The target is a ParB/Sulfiredoxin domain-containing protein from Bacillota, and the binder is an antibody Fv.

Target sequence: MRVQQVDIEEIIFIKKDYRKSMYESIKRIGLSFPIKVVIEDGKYYCQDGHKRLSAIMDMKEEEIYFKRRKINIIVMNNGNSRSNDCWRSKNMH

Starting Fv: VH: EVQLVQSGAEVKKPGSSVKVSCKASGYTFTNYYISWVRQAPGQGLEWMGVISPKYGVTNYAQKFQGRVTITADESTSTAYMELSSLRSEDTAVYYCARSPKSDANILEYWGQGTLVTVSS VL: NFMLTQPHSVSESPGKTVTISCTRSSGSIGDDYVQWYQQRPGSAPTTVIYEASNRFSGVPDRFSGSIDSSSNSASLTISGLKTEDEADYYCQSYENITDDIVFGGGTKLTVL

In silico complex, binder last:
């Protein structure tokens, strides 16, 4: 298992509302834990961390965004799992 | 007019799977999320998960993680929900609903519902 | 996960005002947005209120939503009740930790 750093624009995620306290904490100290992703076609698909990514994306017009946009990720090991195929769902049938 | 039209009622045996479809019209399919919500007879609403049809990324309710698969087909503007290892308590009306790009937690327009009956 | 508790049923006469409460069991009601849905008998839900107080498209202004921090609750208020308002009403919020959408148990509104 390896922690990597990628730009937030390379991560595909679902936009979710979040608490102001989460926004302020991430703004002040950054992410405490890496975002969990899987890799598909050279892109990173968020498995866990949608709200945290949503908060960082909303910092886009702030100076701190330059630092916060660099996201530590963990690539999940699901290459042997059928669940890995689920989020490629737009190609089923 | 925004419409979500779902597939017809199904009768299933315990241990099997069901796949419900939700065909969208009246808007650009890839600009919105699709959520799935169920309602057991005489009960309230229960969220199952959401998909971004543009990217295929999903977020599943913790209760259904491992049993639910949500998919979308851009070419037909259709979302699908598949629930596996069915039990009698999975008997419910299953709804799809459109969520805005700004917040997947908001359900805007709803499909007509699909009754899935699981009986031994 | 927290629970959203609604009264099982409420009733009121046409032309009057009713308020349906939605009480959050843990955490602050004001921290996470609340939506409201209407479900007429035999029909799919339709969206009434989003983000605590915004009316969805086509919803009459006699429907309003509010938050009360002191009781840790959200409320749906329907003034000028009409017989067509007879339905089940669900509040909805979300669990910040699990990322799950949470619905209230529903309230049956009878207009007599």
């Amino acid at each position: 298992m390896r922690v990597q750093q990628v730009d937030i624009e390379e991560i595909i995620f679902i936009k979710k509302d979040y608490r102001k306290s989460m926004y302020e904490s991430i703004k002040r100290i950054g992410l405490s834990f890496p975002i969990k992703v899987v890799i598909e076609d050279g892109k990173y698909y968020c498995q866990d961390g949608h709200k945290r990514l949503s908060a960082i994306m909303d910092m886009k017009e702030e100076e701190i965004y330059f630092k916060r946009r660099k996201i530590n990720i963990i690539v999940m090991n699901n290459g042997n799992s059928r669940s890995n195929d689920c989020w490629r769902s737009k190609n089923m049938h | 007019e925004v419409q979500l039209v779902q597939s017809g009622a199904e009768v299933k045996k315990p241990g099997s799977s069901v796949k419900v479809s939700c065909k969208a019209s009246g808007y650009t399919f890839t600009n919105y999320y699709i959520s799935w919500v169920r309602q057991a007879p005489g009960q309230g609403l229960e969220w199952m998960g959401v998909i971004s049809p543009k990217y295929g990324v999903t977020n599943y309710a913790q209760k259904f993680q491992g049993r639910v698969t949500i998919t979308a087909d851009e070419s037909t503007s259709t979302a699908y929900m598949e629930l596996s290892s069915l039990r009698s308590e999975d008997t419910a009306v299953y709804y799809c609903a459109r969520s805005p790009k700004s917040d997947a937690n908001i359900l805007e327009y709803w499909g007509q519902g699909t009754l899935v009956t699981v009986s031994s | 996960n927290f629970m959203l508790t609604q009264p099982h049923s409420v009733s009121e006469s046409p032309g009057k005002t009713v308020t349906i409460s939605c009480t959050r069991s843990s955490g602050s009601i004001g921290d996470d947005y609340v939506q409201w849905y209407q479900q007429r008998p035999g029909s799919a839900p339709t969206t009434v209120i989003y983000e605590a107080s915004n009316r969805f498209s086509g919803v009459p202004d006699r429907f309003s939503g509010s938050i009360d921090s002191s009781s840790n609750s959200a409320s749906l208020t329907i003034s000028g009740l009409k017989t067509e308002d007879e339905a089940d009403y669900y509040c909805q919020s979300y669990e910040n930790i699990t990322d799950d959408i949470v619905f209230g148990g529903g309230t049956k509104l009878t207009v007599l």

The site centers on a target loop running from I12 to R19, hydrophobic at one end (I12, F13, I14) and largely charged thereafter (K15, K16, D17, R19). Beside it, the segment from Y45 to R52 passes from a strand into a helix that presents H50 and K51. In the starting complex, VH covers the hydrophobic end, VL faces R19 and K51, and both reach K16 and D17.

Numbering is sequential along each chain and follows no antibody scheme. Nothing here is measured in an experiment; structures and binding effects alike are computational predictions. Each candidate is made from, and compared with, the current lead, which at first is the starting Fv.

## Candidate 1: VL A52D

The CDR-L2 substitution VL A52D is predicted to be neutral. Neither the alanine nor the aspartate holds a steady contact with the target, although the modelled pose shifts. The added charge apparently has no partner in this arrangement, and the starting Fv remains the current lead.

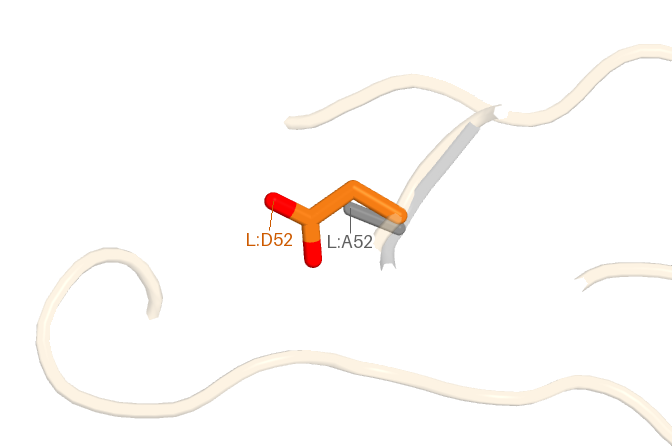
VL A52D, with the old binder laid onto the new pose, the old side chain gray and the new one orange; target residues, blue in close-ups, are too distant to be drawn here. In every panel, a dashed line is a polar contact in that particular model; a bond that most other predictions lack is treated as absent in the text.

## Candidate 2: VH V57M

With V57M in CDR-H2, the Fv is predicted to bind more weakly. VH V57 rests against target I12, F13 and I14, the hydrophobic end of the loop. The methionine variant cannot be placed with confidence, so its contacts are unknown. A compact, branched side chain may fit this surface better than a long, flexible one, and the valine stays.

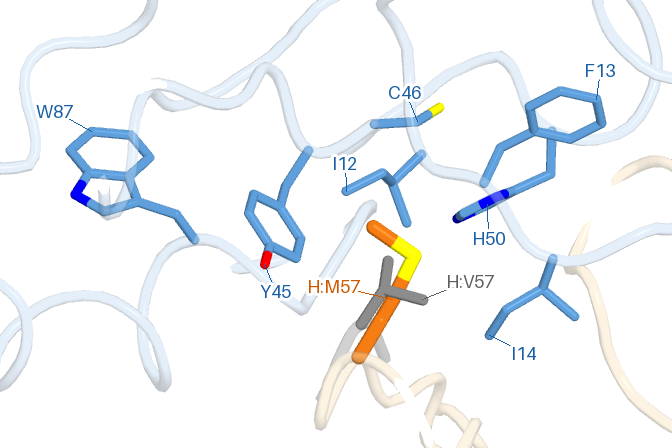
VH V57M with target I12, F13, I14, Y45, C46, H50 and W87.

## Candidate 3: VH N105S

VH N105S, in CDR-H3, is expected to reduce affinity. The asparagine hydrogen-bonds to target K16, while the serine variant has no reliable pose. Serine is also polar, but it is shorter and may not span the same distance. The substitution is dropped.

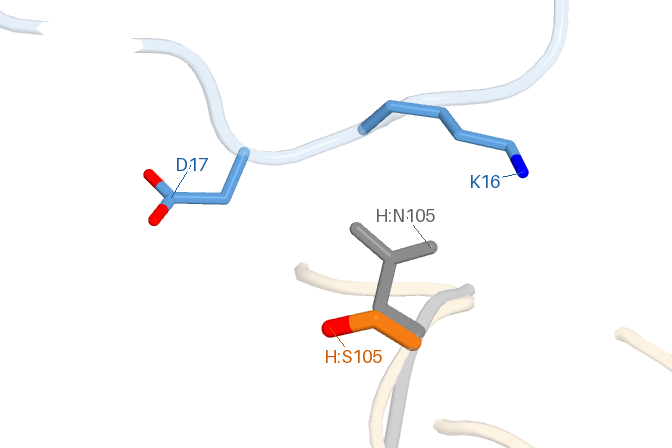
VH N105S, laid onto the earlier design's pose, with target K16 and D17.

## Candidate 4: VL D31L

Predicted binding is essentially unchanged by VL D31L in CDR-L1. Aspartate and leucine both lie against target R19, which suggests that this contact does not depend on charge. Elsewhere, VL T98 gains a backbone hydrogen bond to target K51, and VL D99 trades its packing against K51 for packing against H50. These adjustments bring no clear advantage, so the current lead stands.

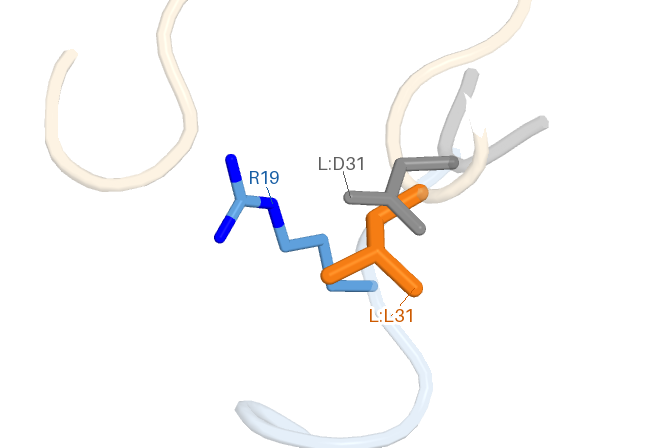
VL D31L beside target R19.

## Candidate 5: VH T58I

The CDR-H2 substitution VH T58I is computed to be unfavorable and is not kept. The threonine only grazes target I14 and H50, and the isoleucine variant yields no trustworthy pose. Such marginal contacts do not explain the result.

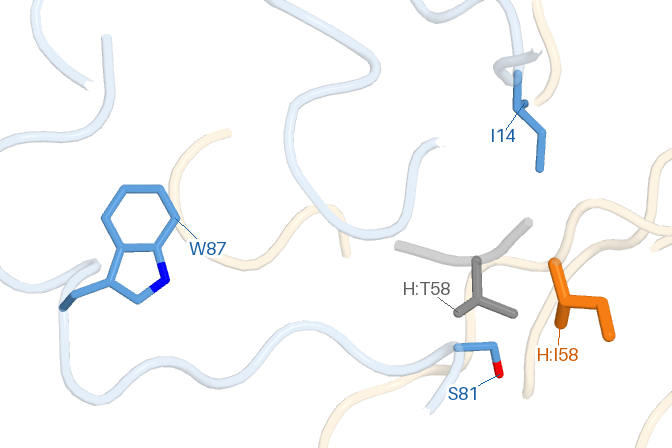
VH T58I with target I14, S81 and W87.

## Candidate 6: VL D32Q

VL D32Q, in CDR-L1, is predicted to be deleterious. The aspartate forms a salt bridge with target R19. The glutamine variant's placement is uncertain, but a neutral amide cannot reproduce an ion pair, which is the likely cost. Charge thus seems to matter more here than at neighboring VL position 31, and D32 is retained.

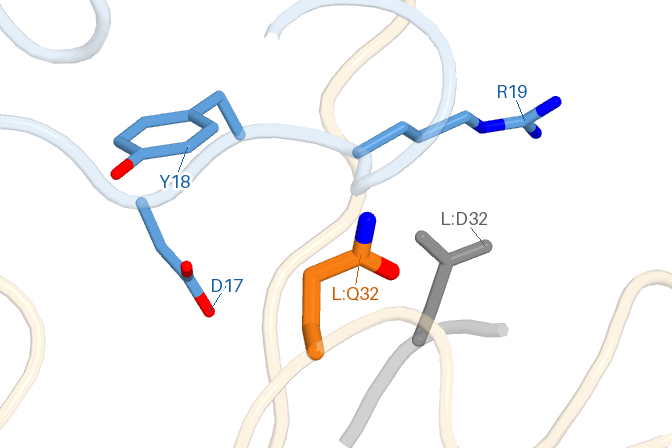
VL D32Q with target D17, Y18 and R19.

## Candidate 7: VH Y33L

Weaker binding is predicted for VH Y33L in CDR-H1. The tyrosine lies against target I14 and K15 and hydrogen-bonds to the K15 backbone, a combination well suited to the point where the loop turns from hydrophobic to charged. No dependable pose emerges with leucine. It remains hydrophobic but lacks the broad ring and the hydroxyl, and either loss could matter. The tyrosine stays.

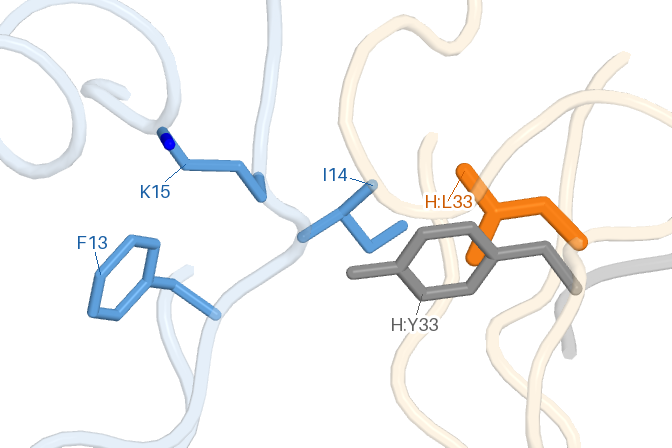
VH Y33L with target F13, I14 and K15.

## Candidate 8: VL D99S

In CDR-L3, VL D99S is expected to reduce affinity. The aspartate sits against target K16 and K51 and forms salt bridges with both. The serine complex is too uncertain to interpret, but a small, neutral side chain would presumably do less to offset the neighboring positive charges. The current lead is unchanged.

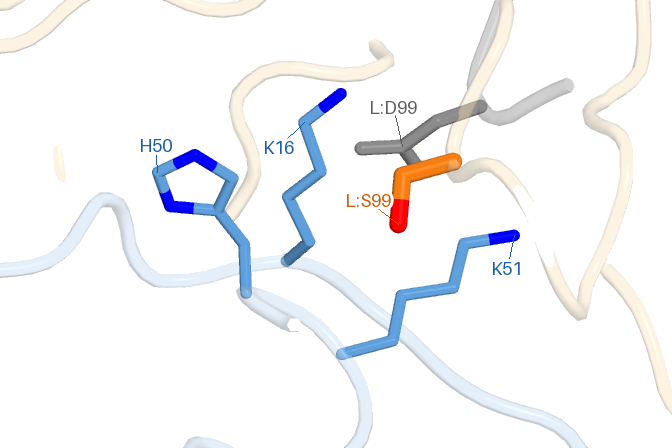
VL D99S with target K16, H50 and K51.

## Candidate 9: VH D103Q

VH D103Q, in CDR-H3, is computed to be unfavorable and is set aside. The aspartate has a mixed relationship with target D17: it touches that residue and hydrogen-bonds to its backbone, but also brings like charges close together. Glutamine removes the charge, yet the variant has no well-defined pose. Its extra length may cost more than relief from repulsion returns.

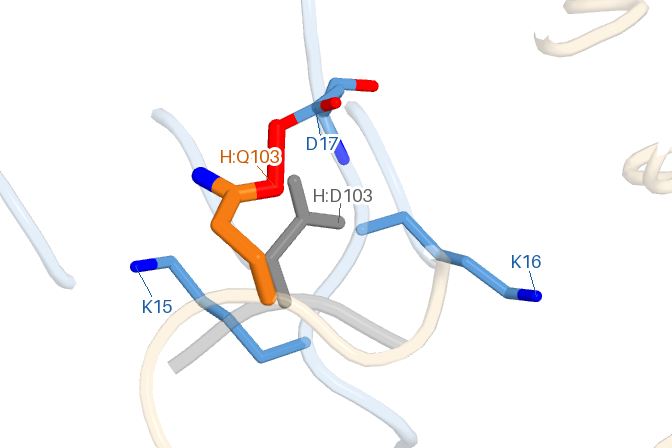
VH D103Q with target K15, K16 and D17.

## Candidate 10: VH Y55S

The Fv carrying VH Y55S in CDR-H2 is predicted to bind more weakly. The tyrosine covers target I12 at the hydrophobic end of the loop. The serine variant cannot be positioned reliably, but so small a side chain probably leaves I12 less buried. The ring is kept.

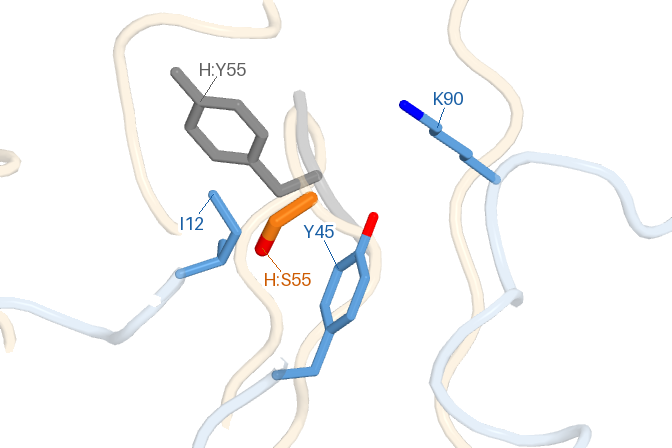
VH Y55S, laid onto the earlier design's pose, with target I12, Y45 and K90.

## Candidate 11: VL D99L

VL D99L is predicted to be deleterious. Leucine is close to aspartate in shape but cannot form its salt bridges with target K16 and K51, and the modelled complex is again uncertain. Since both a small polar residue and a hydrophobic one fall short at this CDR-L3 position, the carboxylate is probably what counts. D99 remains.

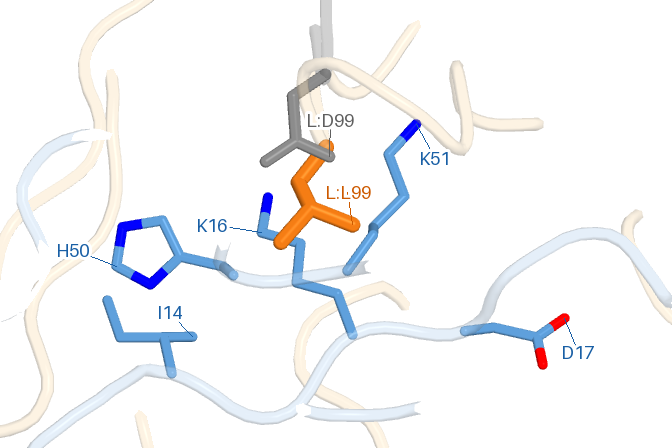
VL D99L, laid onto the earlier design's pose, with target I14, K16, D17, H50 and K51.

## Candidate 12: VH D103S

VH D103S is expected to enhance affinity, and this candidate becomes the current lead. Where the aspartate bonds to the backbone of target D17 at the price of a nearby like charge, serine hydrogen-bonds to D17 without that repulsion. The pose shifts, and VL Y33 loses its contact with D17.

Glutamine is also uncharged, so removing the charge is not sufficient by itself. Taken together, the variants suggest that this CDR-H3 position prefers a side chain that is short as well as neutral and polar.

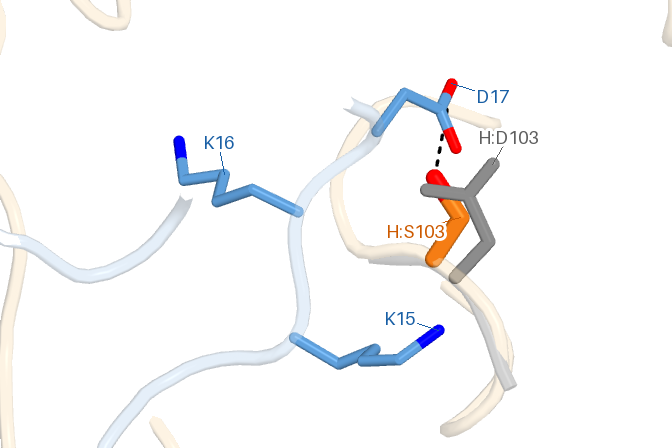
VH D103S with target K15, K16 and D17.

## Candidate 13: VH V50W

Made on the lead that now carries VH S103, VH V50W is predicted to bind much more weakly. This CDR-H2 valine touches target I14, and no credible pose is found with tryptophan. The bulky indole probably cannot fit in the same space and may hold the target loop away from VH. The substitution is discarded.

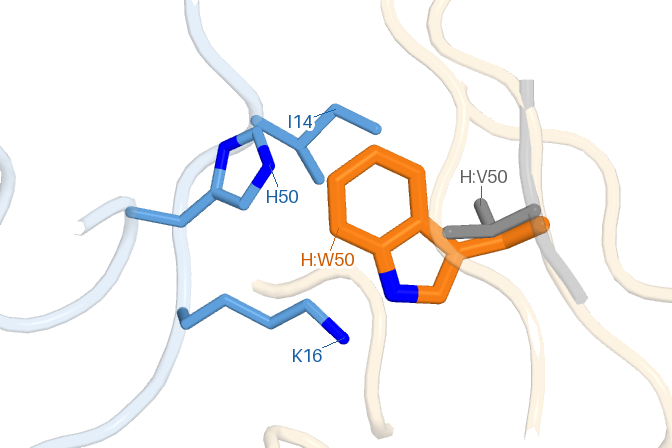
VH V50W, laid onto the earlier design's pose, with target I14, K16 and H50.

## Candidate 14: VL Y94D

The CDR-L3 substitution VL Y94D is computed to be strongly favorable. In the current lead, the tyrosine simply leans on target D17. The aspartate instead forms salt bridges with target R19 and K51, along with a backbone hydrogen bond to R19. Placing a carboxylate within reach of these basic residues is the likely source of the gain.

The pose also shifts. VL Y33 regains its contact with target D17, settles against Y18 and hydrogen-bonds to the Y18 backbone. In exchange, VH A104 no longer packs against target K16, and target R19 loses both its contact with VL D31 and its salt bridge with VL D32. VL Y94D joins VH D103S in the current lead.

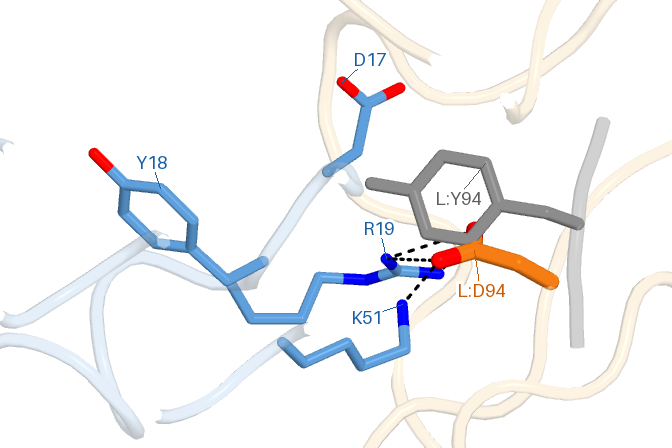
VL Y94D with target D17, Y18, R19 and K51.

## Candidate 15: VH N105W

VH N105W is expected to reduce affinity sharply. In the current lead, this CDR-H3 asparagine lies against target D17 and hydrogen-bonds to its backbone. The tryptophan variant's binding mode is unresolved, but a large ring plausibly crowds this polar part of the interface. With serine also unfavorable on the earlier background, a medium-sized amide seems the best match of those tried, and N105 stays.

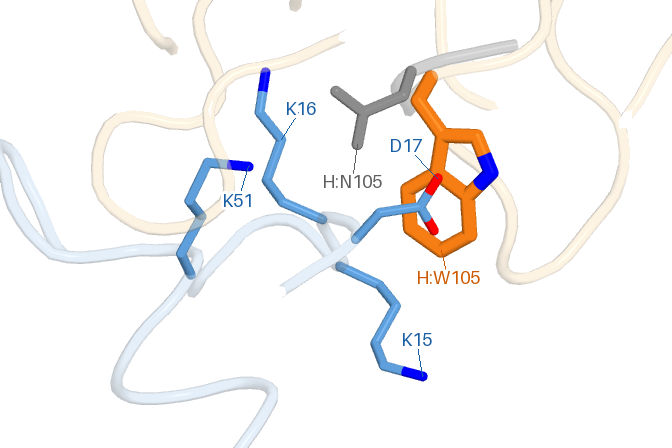
VH N105W, laid onto the earlier design's pose, with target K15, K16, D17 and K51.

## Candidate 16: VL A52D

With VL A52D added to VH D103S and VL Y94D, the Fv is predicted to bind more tightly, and the substitution is kept. The alanine has no persistent target contact, whereas the aspartate now forms a salt bridge with target R19. As the pose shifts, VH S103 comes against target K16 and D17 and gains a hydrogen bond to the D17 backbone, and the positive charge of VL R24 is no longer close to target R19. VH V50 loses its packing against target I14, as does VH N105 against D17.

The same substitution is predicted to be neutral in candidate 1. The intervening changes presumably reposition the interface so that CDR-L2 can reach R19, which shows why a substitution can be worth retesting after a pose moves.

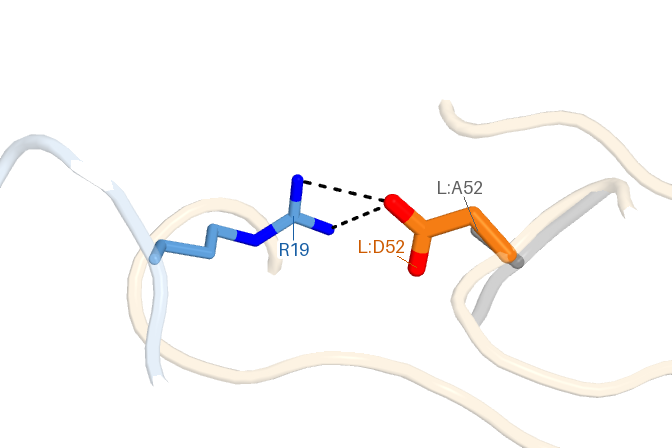
VL A52D beside target R19, with the old binder laid onto the new pose.

## The best design and what the target wants

Candidate 16 is the best design overall. It carries VH D103S, VL Y94D and VL A52D, and is predicted to bind much more tightly than the starting Fv, with a confidently modelled interface.

Final Fv: VH: EVQLVQSGAEVKKPGSSVKVSCKASGYTFTNYYISWVRQAPGQGLEWMGVISPKYGVTNYAQKFQGRVTITADESTSTAYMELSSLRSEDTAVYYCARSPKSSANILEYWGQGTLVTVSS VL: NFMLTQPHSVSESPGKTVTISCTRSSGSIGDDYVQWYQQRPGSAPTTVIYEDSNRFSGVPDRFSGSIDSSSNSASLTISGLKTEDEADYYCQSDENITDDIVFGGGTKLTVL

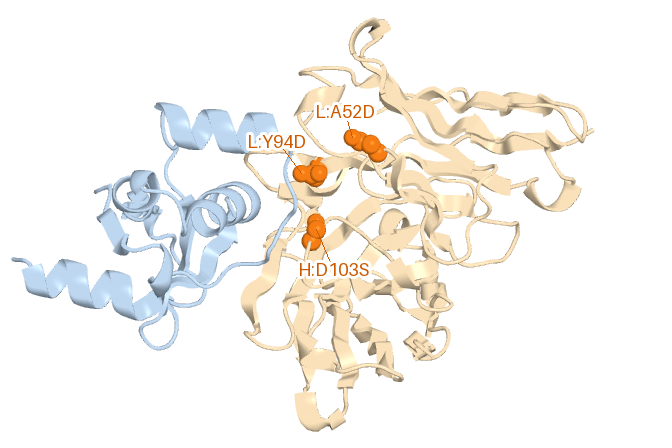
The whole final complex, with the target pale blue, the binder pale orange and the side chains that differ from the start as orange spheres.

At the hydrophobic end of the target loop, the predictions favor tyrosines at VH 33 and 55 and a compact valine at VH 57. Together these cover target I12 to K15, with VH Y33 also bonding to the K15 backbone. Around target K16 and D17, they favor neutral hydrogen-bonding side chains of modest size: serine at VH 103 and asparagine at VH 105, flanking the backbone pairing of VH A104 with target K15.

Facing the basic part of the site, the predictions favor aspartates in VL. In the final model, VL D52 pairs with target R19, while VL D32 and D94 pair with K51. VL D99 is also preferred over the alternatives tried, although it now engages target K16 and G49 to K51 through packing and hydrogen bonds in place of its original salt bridges. An acid seems to help when it has a basic partner, which may be why VL D94 is favored despite lying near target D17, while VH 103 does better as serine.

The changes to avoid, according to these predictions, are removing the VH tyrosine rings, neutralizing VL D32 or D99, lengthening VH 57 or 103, shortening VH 105, and placing isoleucine at VH 58. The largest predicted losses come from tryptophan at VH 50 or 105.